User: Which surface of this actinomycete acyl carrier protein does my nanobody cover?

Target: MPSPPSPDEFLTVLEDAYEAAKRIRRTIRMEDDIARGLGIDSLDAMELLLVLEQTYGAALIDAPAIADVETVGDLYDLLVPLTGPSP

Starting nanobody: EVQLVESGGGLVQPGGSLTLSCAASGFTFRNYAMAWYRQAPGKKRELVAGINPDGSTRYMDSVKGRFTISRDNAKNSVYLQMNSLRAEDTAVYYCATLSIVDVDGRSKIHFLWGQGTLVTVSS

Folding the sequences together gives this model.
Amino acid sequence: MPSPPSPDEFLTVLEDAYEAAKRIRRTIRMEDDIARGLGIDSLDAMELLLVLEQTYGAALIDAPAIADVETVGDLYDLLVPLTGPSP
Amino acid sequence: EVQLVESGGGLVQPGGSLTLSCAASGFTFRNYAMAWYRQAPGKKRELVAGINPDGSTRYMDSVKGRFTISRDNAKNSVYLQMNSLRAEDTAVYYCATLSIVDVDGRSKIHFLWGQGTLVTVSS
């Protein structure tokens, strides 16, 4: 099973996934708003979340706390305890 | 209340066809991307097909040419037509959307799945 990422590893994975989905390279920061700040639509967001789930073995999409995620940092904070077995 | 309800799963022989349906309620359906995901036992979830509000689609490579996603905004429904089914397509299929809810000037993200519908492709 993969370990929880460092913040820098997480941001790199997310930037790579963003570039693959949008074909634009951008720097992503923990304070960025996911929905409005990254300029992504719902399908893009679904794909980014899937990439994170596949990379870290985390059940992000099923987590009730996903509803409280606003920023990239919120997503990271949700990811870390979910790395490993699903509930 | 926001709901996604899948239907249309069942047992089918290899080479057969099924149409999955997903009925949505409780949100402005025409404004949201919709997707079908699937998960086979012991496997990770994978995106099967997605459709944007403007009608543009995307498909995973292994289903291109065999599966067609469509939406009917008047019926608040999304469909997956599955043809030329193979044993590897056996999975629970989930309808999904991501919704953004504005609460007190803050955007909240809701990712919504249905309960899933089982497709079994077996002789």

Advisor: It covers a helix bearing both acidic and hydrophobic side chains, along with neighbouring loops and a short helical turn. All structures and binding outcomes here are computed predictions, with nothing measured in an experiment. Residues are numbered sequentially along each chain, not by an antibody scheme, and "the parent" means the best design so far.

User: The first design has S107→N, K108→R and F111→S in CDR3. S107 grazes target R36 and E70, K108 salt-bridges target E70, and F111 rests on target I61. Do these edits help or harm binding?

Advisor: Neither, by prediction, so the parent stays. N107 contacts target A35 and hydrogen-bonds to target R36, R108 pairs with target D68, and S111 nearly loses target I61. Gains and losses may cancel.

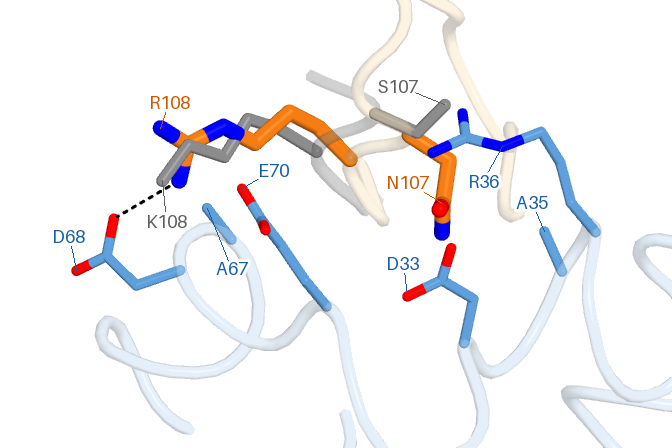
S107→N and K108→R, with old side chains gray and new ones orange, beside target A35, R36, D68 and E70 in blue. The close-ups each come from a single predicted structure, whose polar contacts are dashed; the text counts only contacts that most of the models share.

User: I need a binder at least as good as the parent. Does R106→L with K108→R clear that bar? Both old residues contact target E70.

Advisor: Yes, it is predicted to match the parent, without replacing it. L106 still lies against target E70, while R108 bridges to target D68, apparently an even trade of acidic partners.

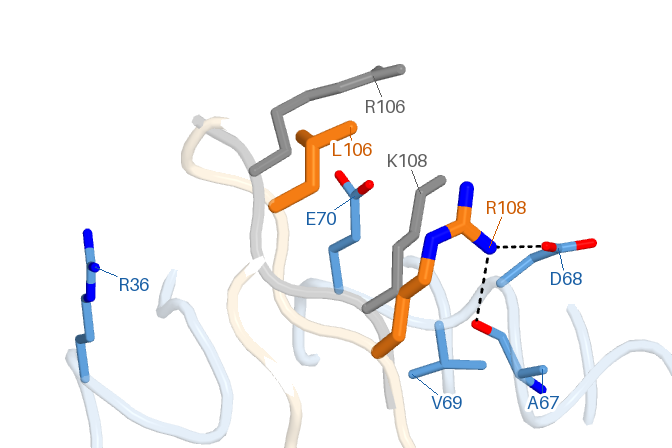
R106→L and K108→R near target D68 and E70.

User: Can R58→I with H110→L out-bind the parent? R58, in CDR2, touches target L43 and salt-bridges target D44 and E47; H110 brushes target A67.

Advisor: No, the prediction is a tie. I58 packs against target L43 and E47, and L110 has no lasting contact. The lost salt bridges may be worth little, as is common when water competes for the charges.

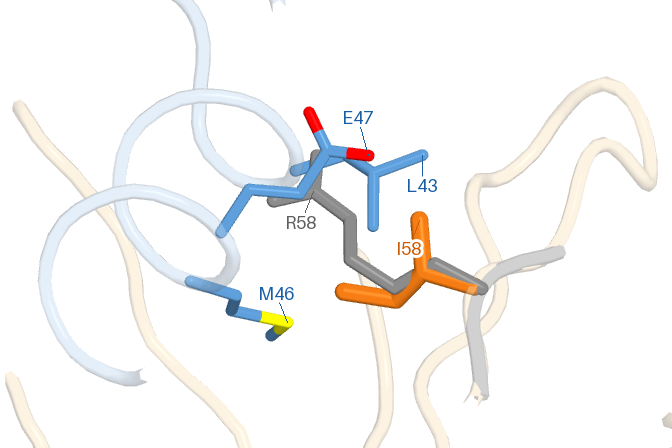
R58→I near target L43, M46 and E47, with the old binder overlaid on the new pose.

User: Would A33→N, S107→H and H110→Y strengthen, weaken or preserve binding? A33, in CDR1, meets target S42, while the other two only skim the target.

Advisor: Preserve it, by this computed estimate, and the parent stays. The modelled placement is too uncertain to explain why.

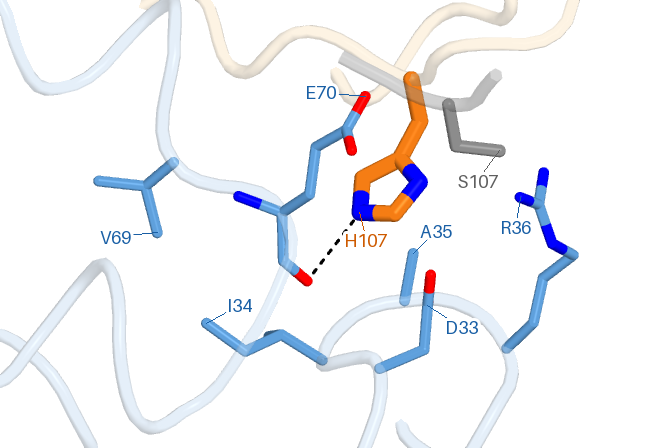
S107→H near target A35, R36 and E70.

User: Is binding impaired by A96→M and L98→I in CDR3? A96 grazes target M46. L98 sits against target S42, A45 and M46, with a backbone hydrogen bond to that serine.

Advisor: No, it is predicted to hold level, so neither edit is kept. M96 reaches target M46, I98 keeps the hydrogen bond but loses target A45, and binder F111 gains target L49. This patch seems to accept some reshuffling of hydrophobic groups.

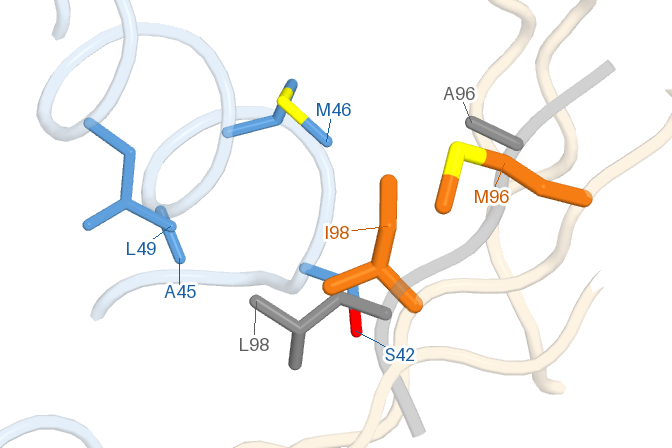
A96→M and L98→I beside target S42, A45, M46 and L49.

User: Is the combination of binder A35→V, R58→N and L98→D neutral? Binder A35 lightly touches target M46, while R58 and L98 hold the same helix.

Advisor: No, it is predicted to be detrimental. No reliable pose emerges. Putting aspartate against a hydrophobic patch on an acidic protein is a plausible cause, but the other edits could contribute.

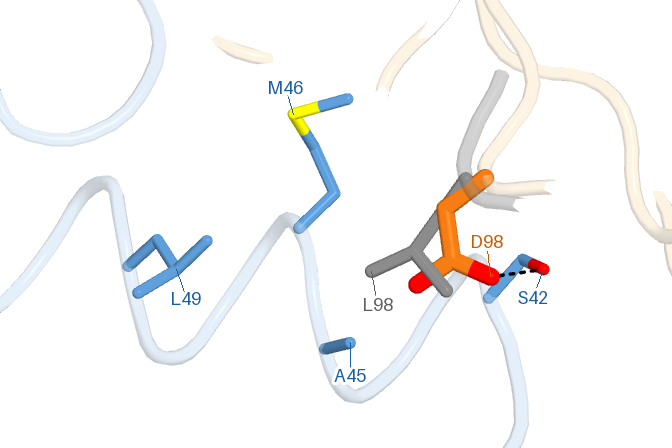
L98→D near target S42, A45, M46 and L49.

User: Tell me plainly whether Y32→L with K108→R helps or harms. Y32, in CDR1, has no stable contact, and K108 pairs with target E70.

Advisor: It helps in the prediction, and this becomes the parent. R108 again bridges to target D68, while L32 stays off the target. That same bridge appears in the earlier ties with K108→R, so contacts alone don't explain the gain.

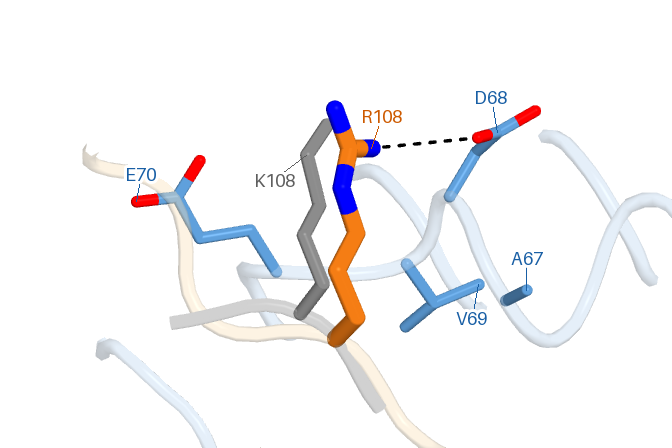
K108→R beside target D68 and E70.

User: Is a design with N52→E, S107→Y and F111→G at least as good as this parent? N52, in CDR2, touches target L43, S107 skims the area around target R36, and F111 lies on target M46 and I61.

Advisor: Yes, it is predicted to surpass it, and all three edits carry forward. Y107 packs against target A35 and R36. E52 keeps target L43, though it sits near the like charge of target D41. Backbone hydrogen bonds now join G111 to target I61 and I109 to target A67, and framework Y37 bonds to target E47.

In exchange, binder A33 leaves target S42, and binder R45 and R58 lose their bridges to target D62 and E47, respectively. Removing the phenyl ring may let the backbones approach, although no edit is tested alone.

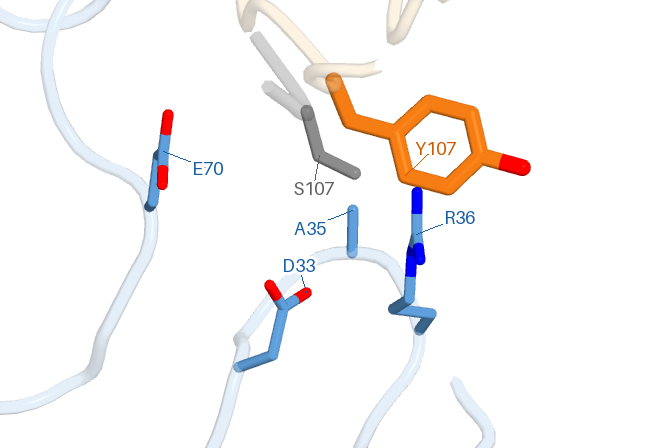
S107→Y beside target A35 and R36.

User: Can I51→D with G111→D out-bind that? I51, in CDR2, hardly reaches target L43, and G111 has its backbone bond to target I61.

Advisor: No, it is predicted to fall far short, with no dependable pose. Aspartate at 111 may crowd the backbone contact, and a charge at 51 may disturb the nanobody's own packing.

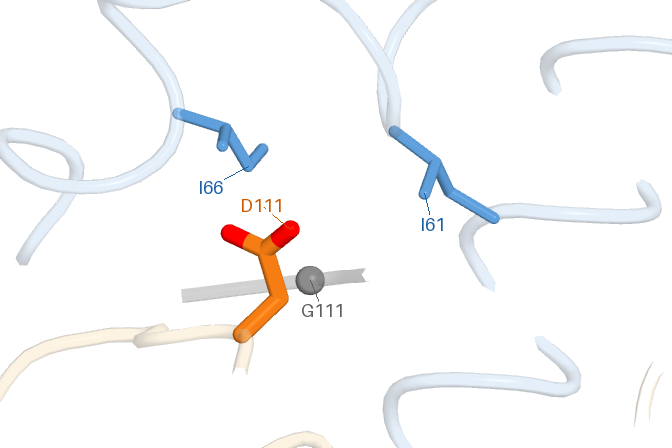
G111→D near target I61 and I66.

User: What is your best estimate for D102→E with D104→G? Neither CDR3 aspartate contacts the target steadily.

Advisor: Predicted binding strengthens, making this the parent. The new residues make no steady contact either, so the interface offers no direct explanation. Less negative charge near an acidic target, or an easier loop turn, might help.

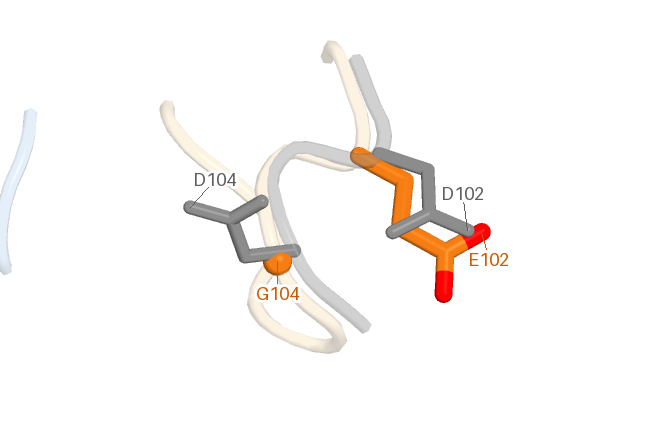
D102→E and D104→G, with no target residue close enough to draw.

User: Do R106→H and G111→R impair binding? R106 now salt-bridges target E70, and G111 bonds to target I61.

Advisor: Yes, severely, according to the prediction. H106 hydrogen-bonds to target E70. R111 contacts target I61, D62 and I66, and binder R45 gains bridges to target E53 and D62. However, framework Y37 loses target M46, E47 and L50. The long arginine may shift the binder off that helix, at a cost the new contacts cannot repay.

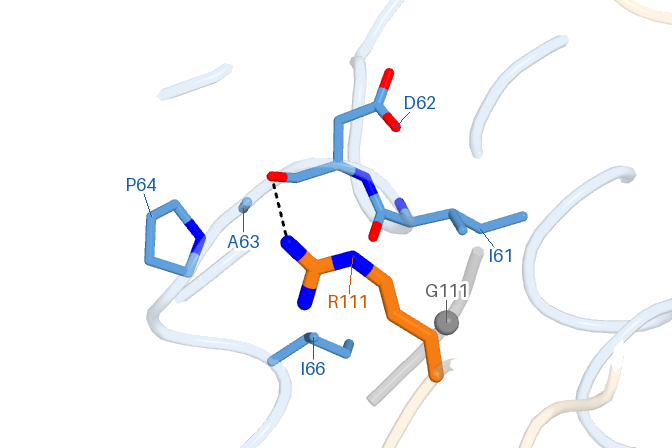
G111→R beside target I61, D62 and I66.

User: Are G50→A and I109→L together neutral? G50, in CDR2, grazes target L43. I109 rests on target I66 and bonds to the backbone of target A67.

Advisor: No, modelled binding is weaker. A50 packs against target L43 and L109 keeps both contacts, while framework L47 loses target E47. Such small changes explain little, though an added methyl or altered branching could strain a close fit.

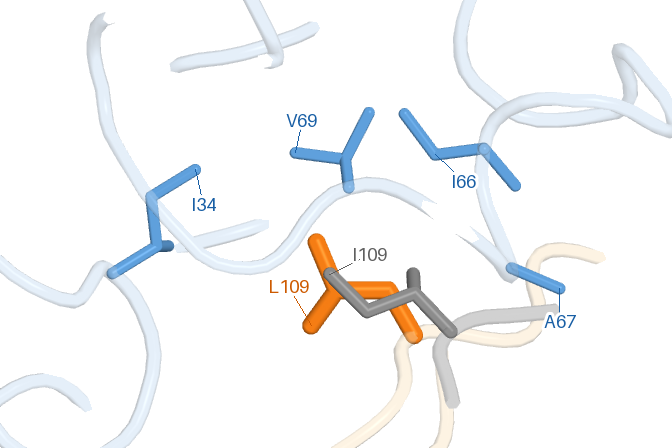
I109→L near target I66 and A67.

User: Does L98→F with R106→Y help or harm? L98 now lies against target A45, M46 and L49, and R106 pairs with target E70.

Advisor: It harms predicted binding greatly. F98 keeps the same partners and binder I100 gains target A35, but Y106 scarcely reaches target E70, and G111 loses its backbone bond. Extra bulk at 98, the missing salt bridge, or both could be responsible.

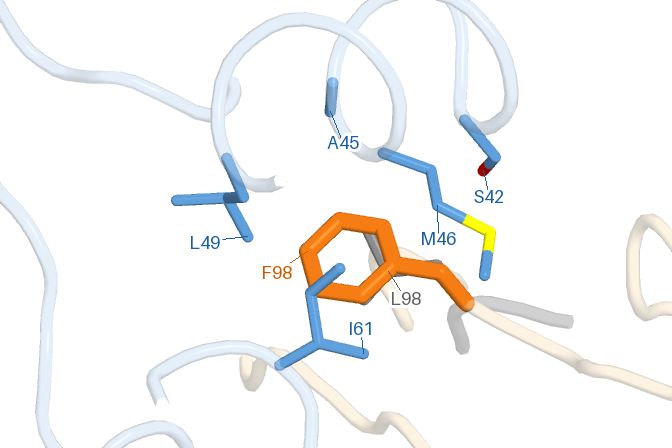
L98→F beside target A45, M46 and L49.

User: Does P53→S with Y107→I at least equal the parent? P53, in CDR2, has no stable contact, and Y107 covers target A35 and R36.

Advisor: Yes, it matches in the prediction, and the parent stays. S53 remains off the target, and I107 covers the same pair, suggesting that this contact needs no aromatic ring.

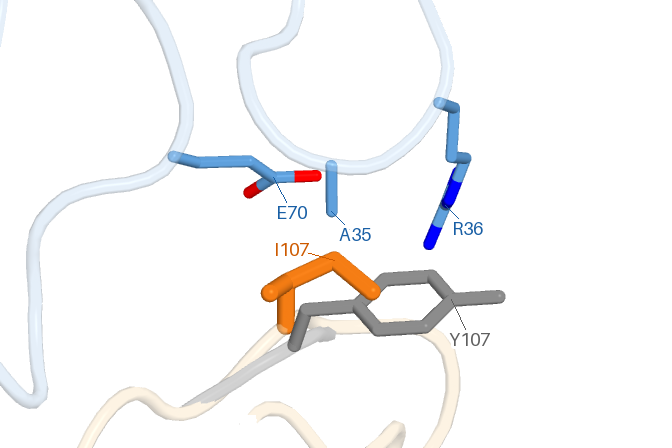
Y107→I beside target A35 and R36.

User: Can R106→W with L112→N beat the parent? R106 has its bridge to target E70, and L112 brushes target I61.

Advisor: No, computed binding falls far short. W106 lies on target E70 without a charge to pair, and N112 only skims target I61 and D62. Binder E52 and L98 gain contacts with target D41 and S42, but R108 loses target D68. Losing both bridges on this acidic edge is a likely cause.

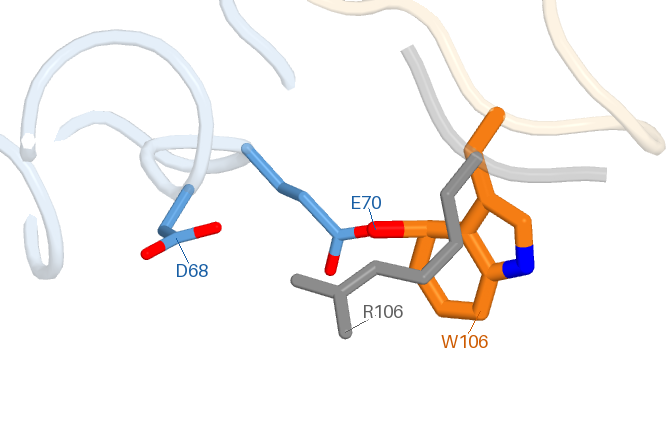
R106→W near target D68 and E70.

User: Would F29→S with P53→S strengthen, weaken or preserve binding? Neither F29, in CDR1, nor P53 has a lasting target contact.

Advisor: Strengthen it, by this prediction, so both edits are kept. Neither serine contacts the target steadily, but binder E52 now touches target D41 and hydrogen-bonds to the backbone of target S42 and L43. These begin a helix, where free amide groups suit a carboxylate. The edits may let the loops settle E52 there.

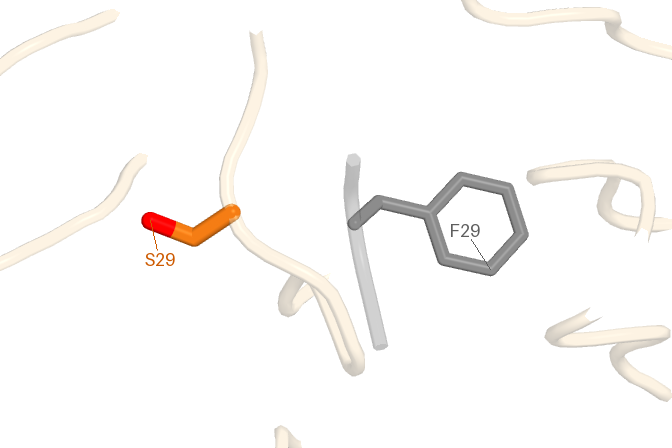
F29→S, with the old binder overlaid on the new pose and no target residue near enough to draw.

User: Is binding impaired by L32→Y and S99→G? L32 is off the target, and S99, in CDR3, grazes target S42.

Advisor: No, it is expected to be preserved, and the parent stays. Y32 and G99 behave like their predecessors. Binder A33 and A35 gain target S42 and M46, while R106 loses its packing against target E70 and G111 its backbone bond. That bond therefore seems dispensable here.

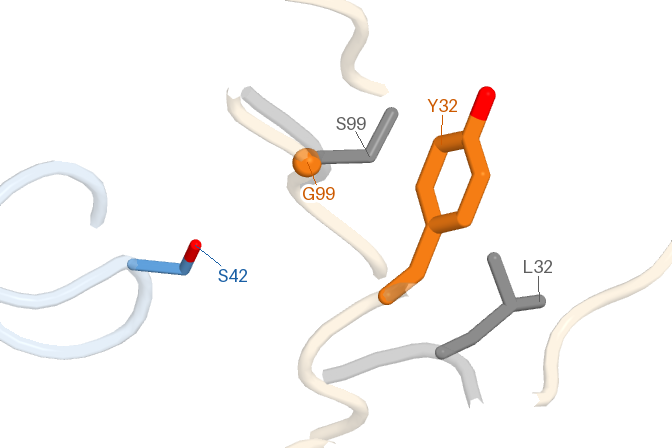
S99→G and L32→Y, shown with target S42.

User: Is I109→L with G111→Y neutral? I109 holds target I66 and A67, and G111 bonds to target I61.

Advisor: No, it is predicted to be strongly detrimental. Y111 packs against target I61 and I66, but both backbone bonds vanish and L109 is left with glancing contacts. Binder A33 gains target S42, while Y37 loses packing against target E47. The ring probably props CDR3 away from the target.

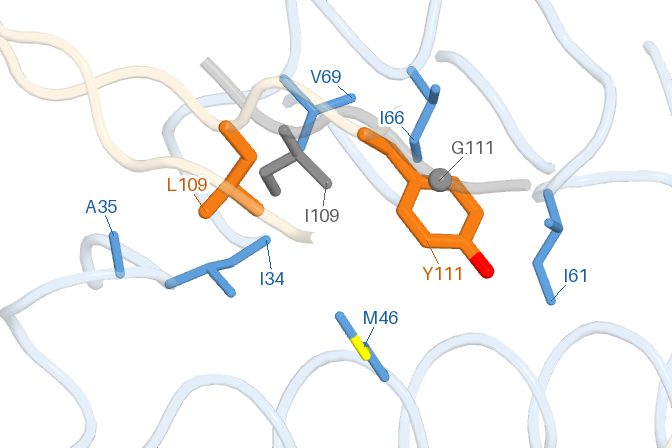
I109→L and G111→Y near target M46, I61, I66 and V69.

User: Which design is best overall, and what does this target want?

Advisor: The best carries F29→S, Y32→L, N52→E, P53→S, D102→E, D104→G, S107→Y, K108→R and F111→G. It is predicted to bind far better than the start, with moderate confidence in the modelled interface.

Its sequence: EVQLVESGGGLVQPGGSLTLSCAASGFTSRNLAMAWYRQAPGKKRELVAGIESDGSTRYMDSVKGRFTISRDNAKNSVYLQMNSLRAEDTAVYYCATLSIVEVGGRYRIHGLWGQGTLVTVSS

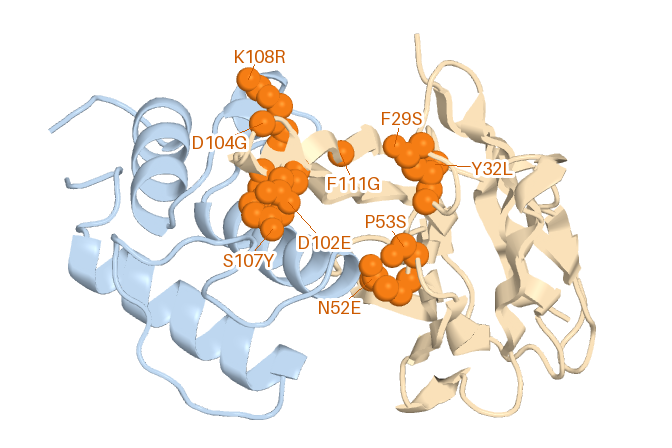
The final complex, with the target pale blue, the binder pale orange and side chains that differ from the start as orange spheres.

The predictions favor hydrophobic cover for the helix around target M46, supplied by binder Y37, A96 and an aliphatic residue at 98, with W113 against target L50 and I61. At the helix's start, they favor binder E52 accepting backbone hydrogen bonds. Nearby, R58 pairs with target D41 and D44, although isoleucine there ties in an early design.

In CDR3, they favor tyrosine or isoleucine at 107 against target A35 and R36, and I109 and G111 lying close to the target's backbone. Arginines at 106 and 108 meet target E70 and D68. Leucine at 106 ties early on, but later designs replacing that arginine fare far worse.

The predictions argue against aspartate or phenylalanine at 98, aromatic rings at 106, and charged or bulky replacements for G111. Each of these comes with other edits, so the firmest warnings are the recurring ones, at binder positions 106 and 111.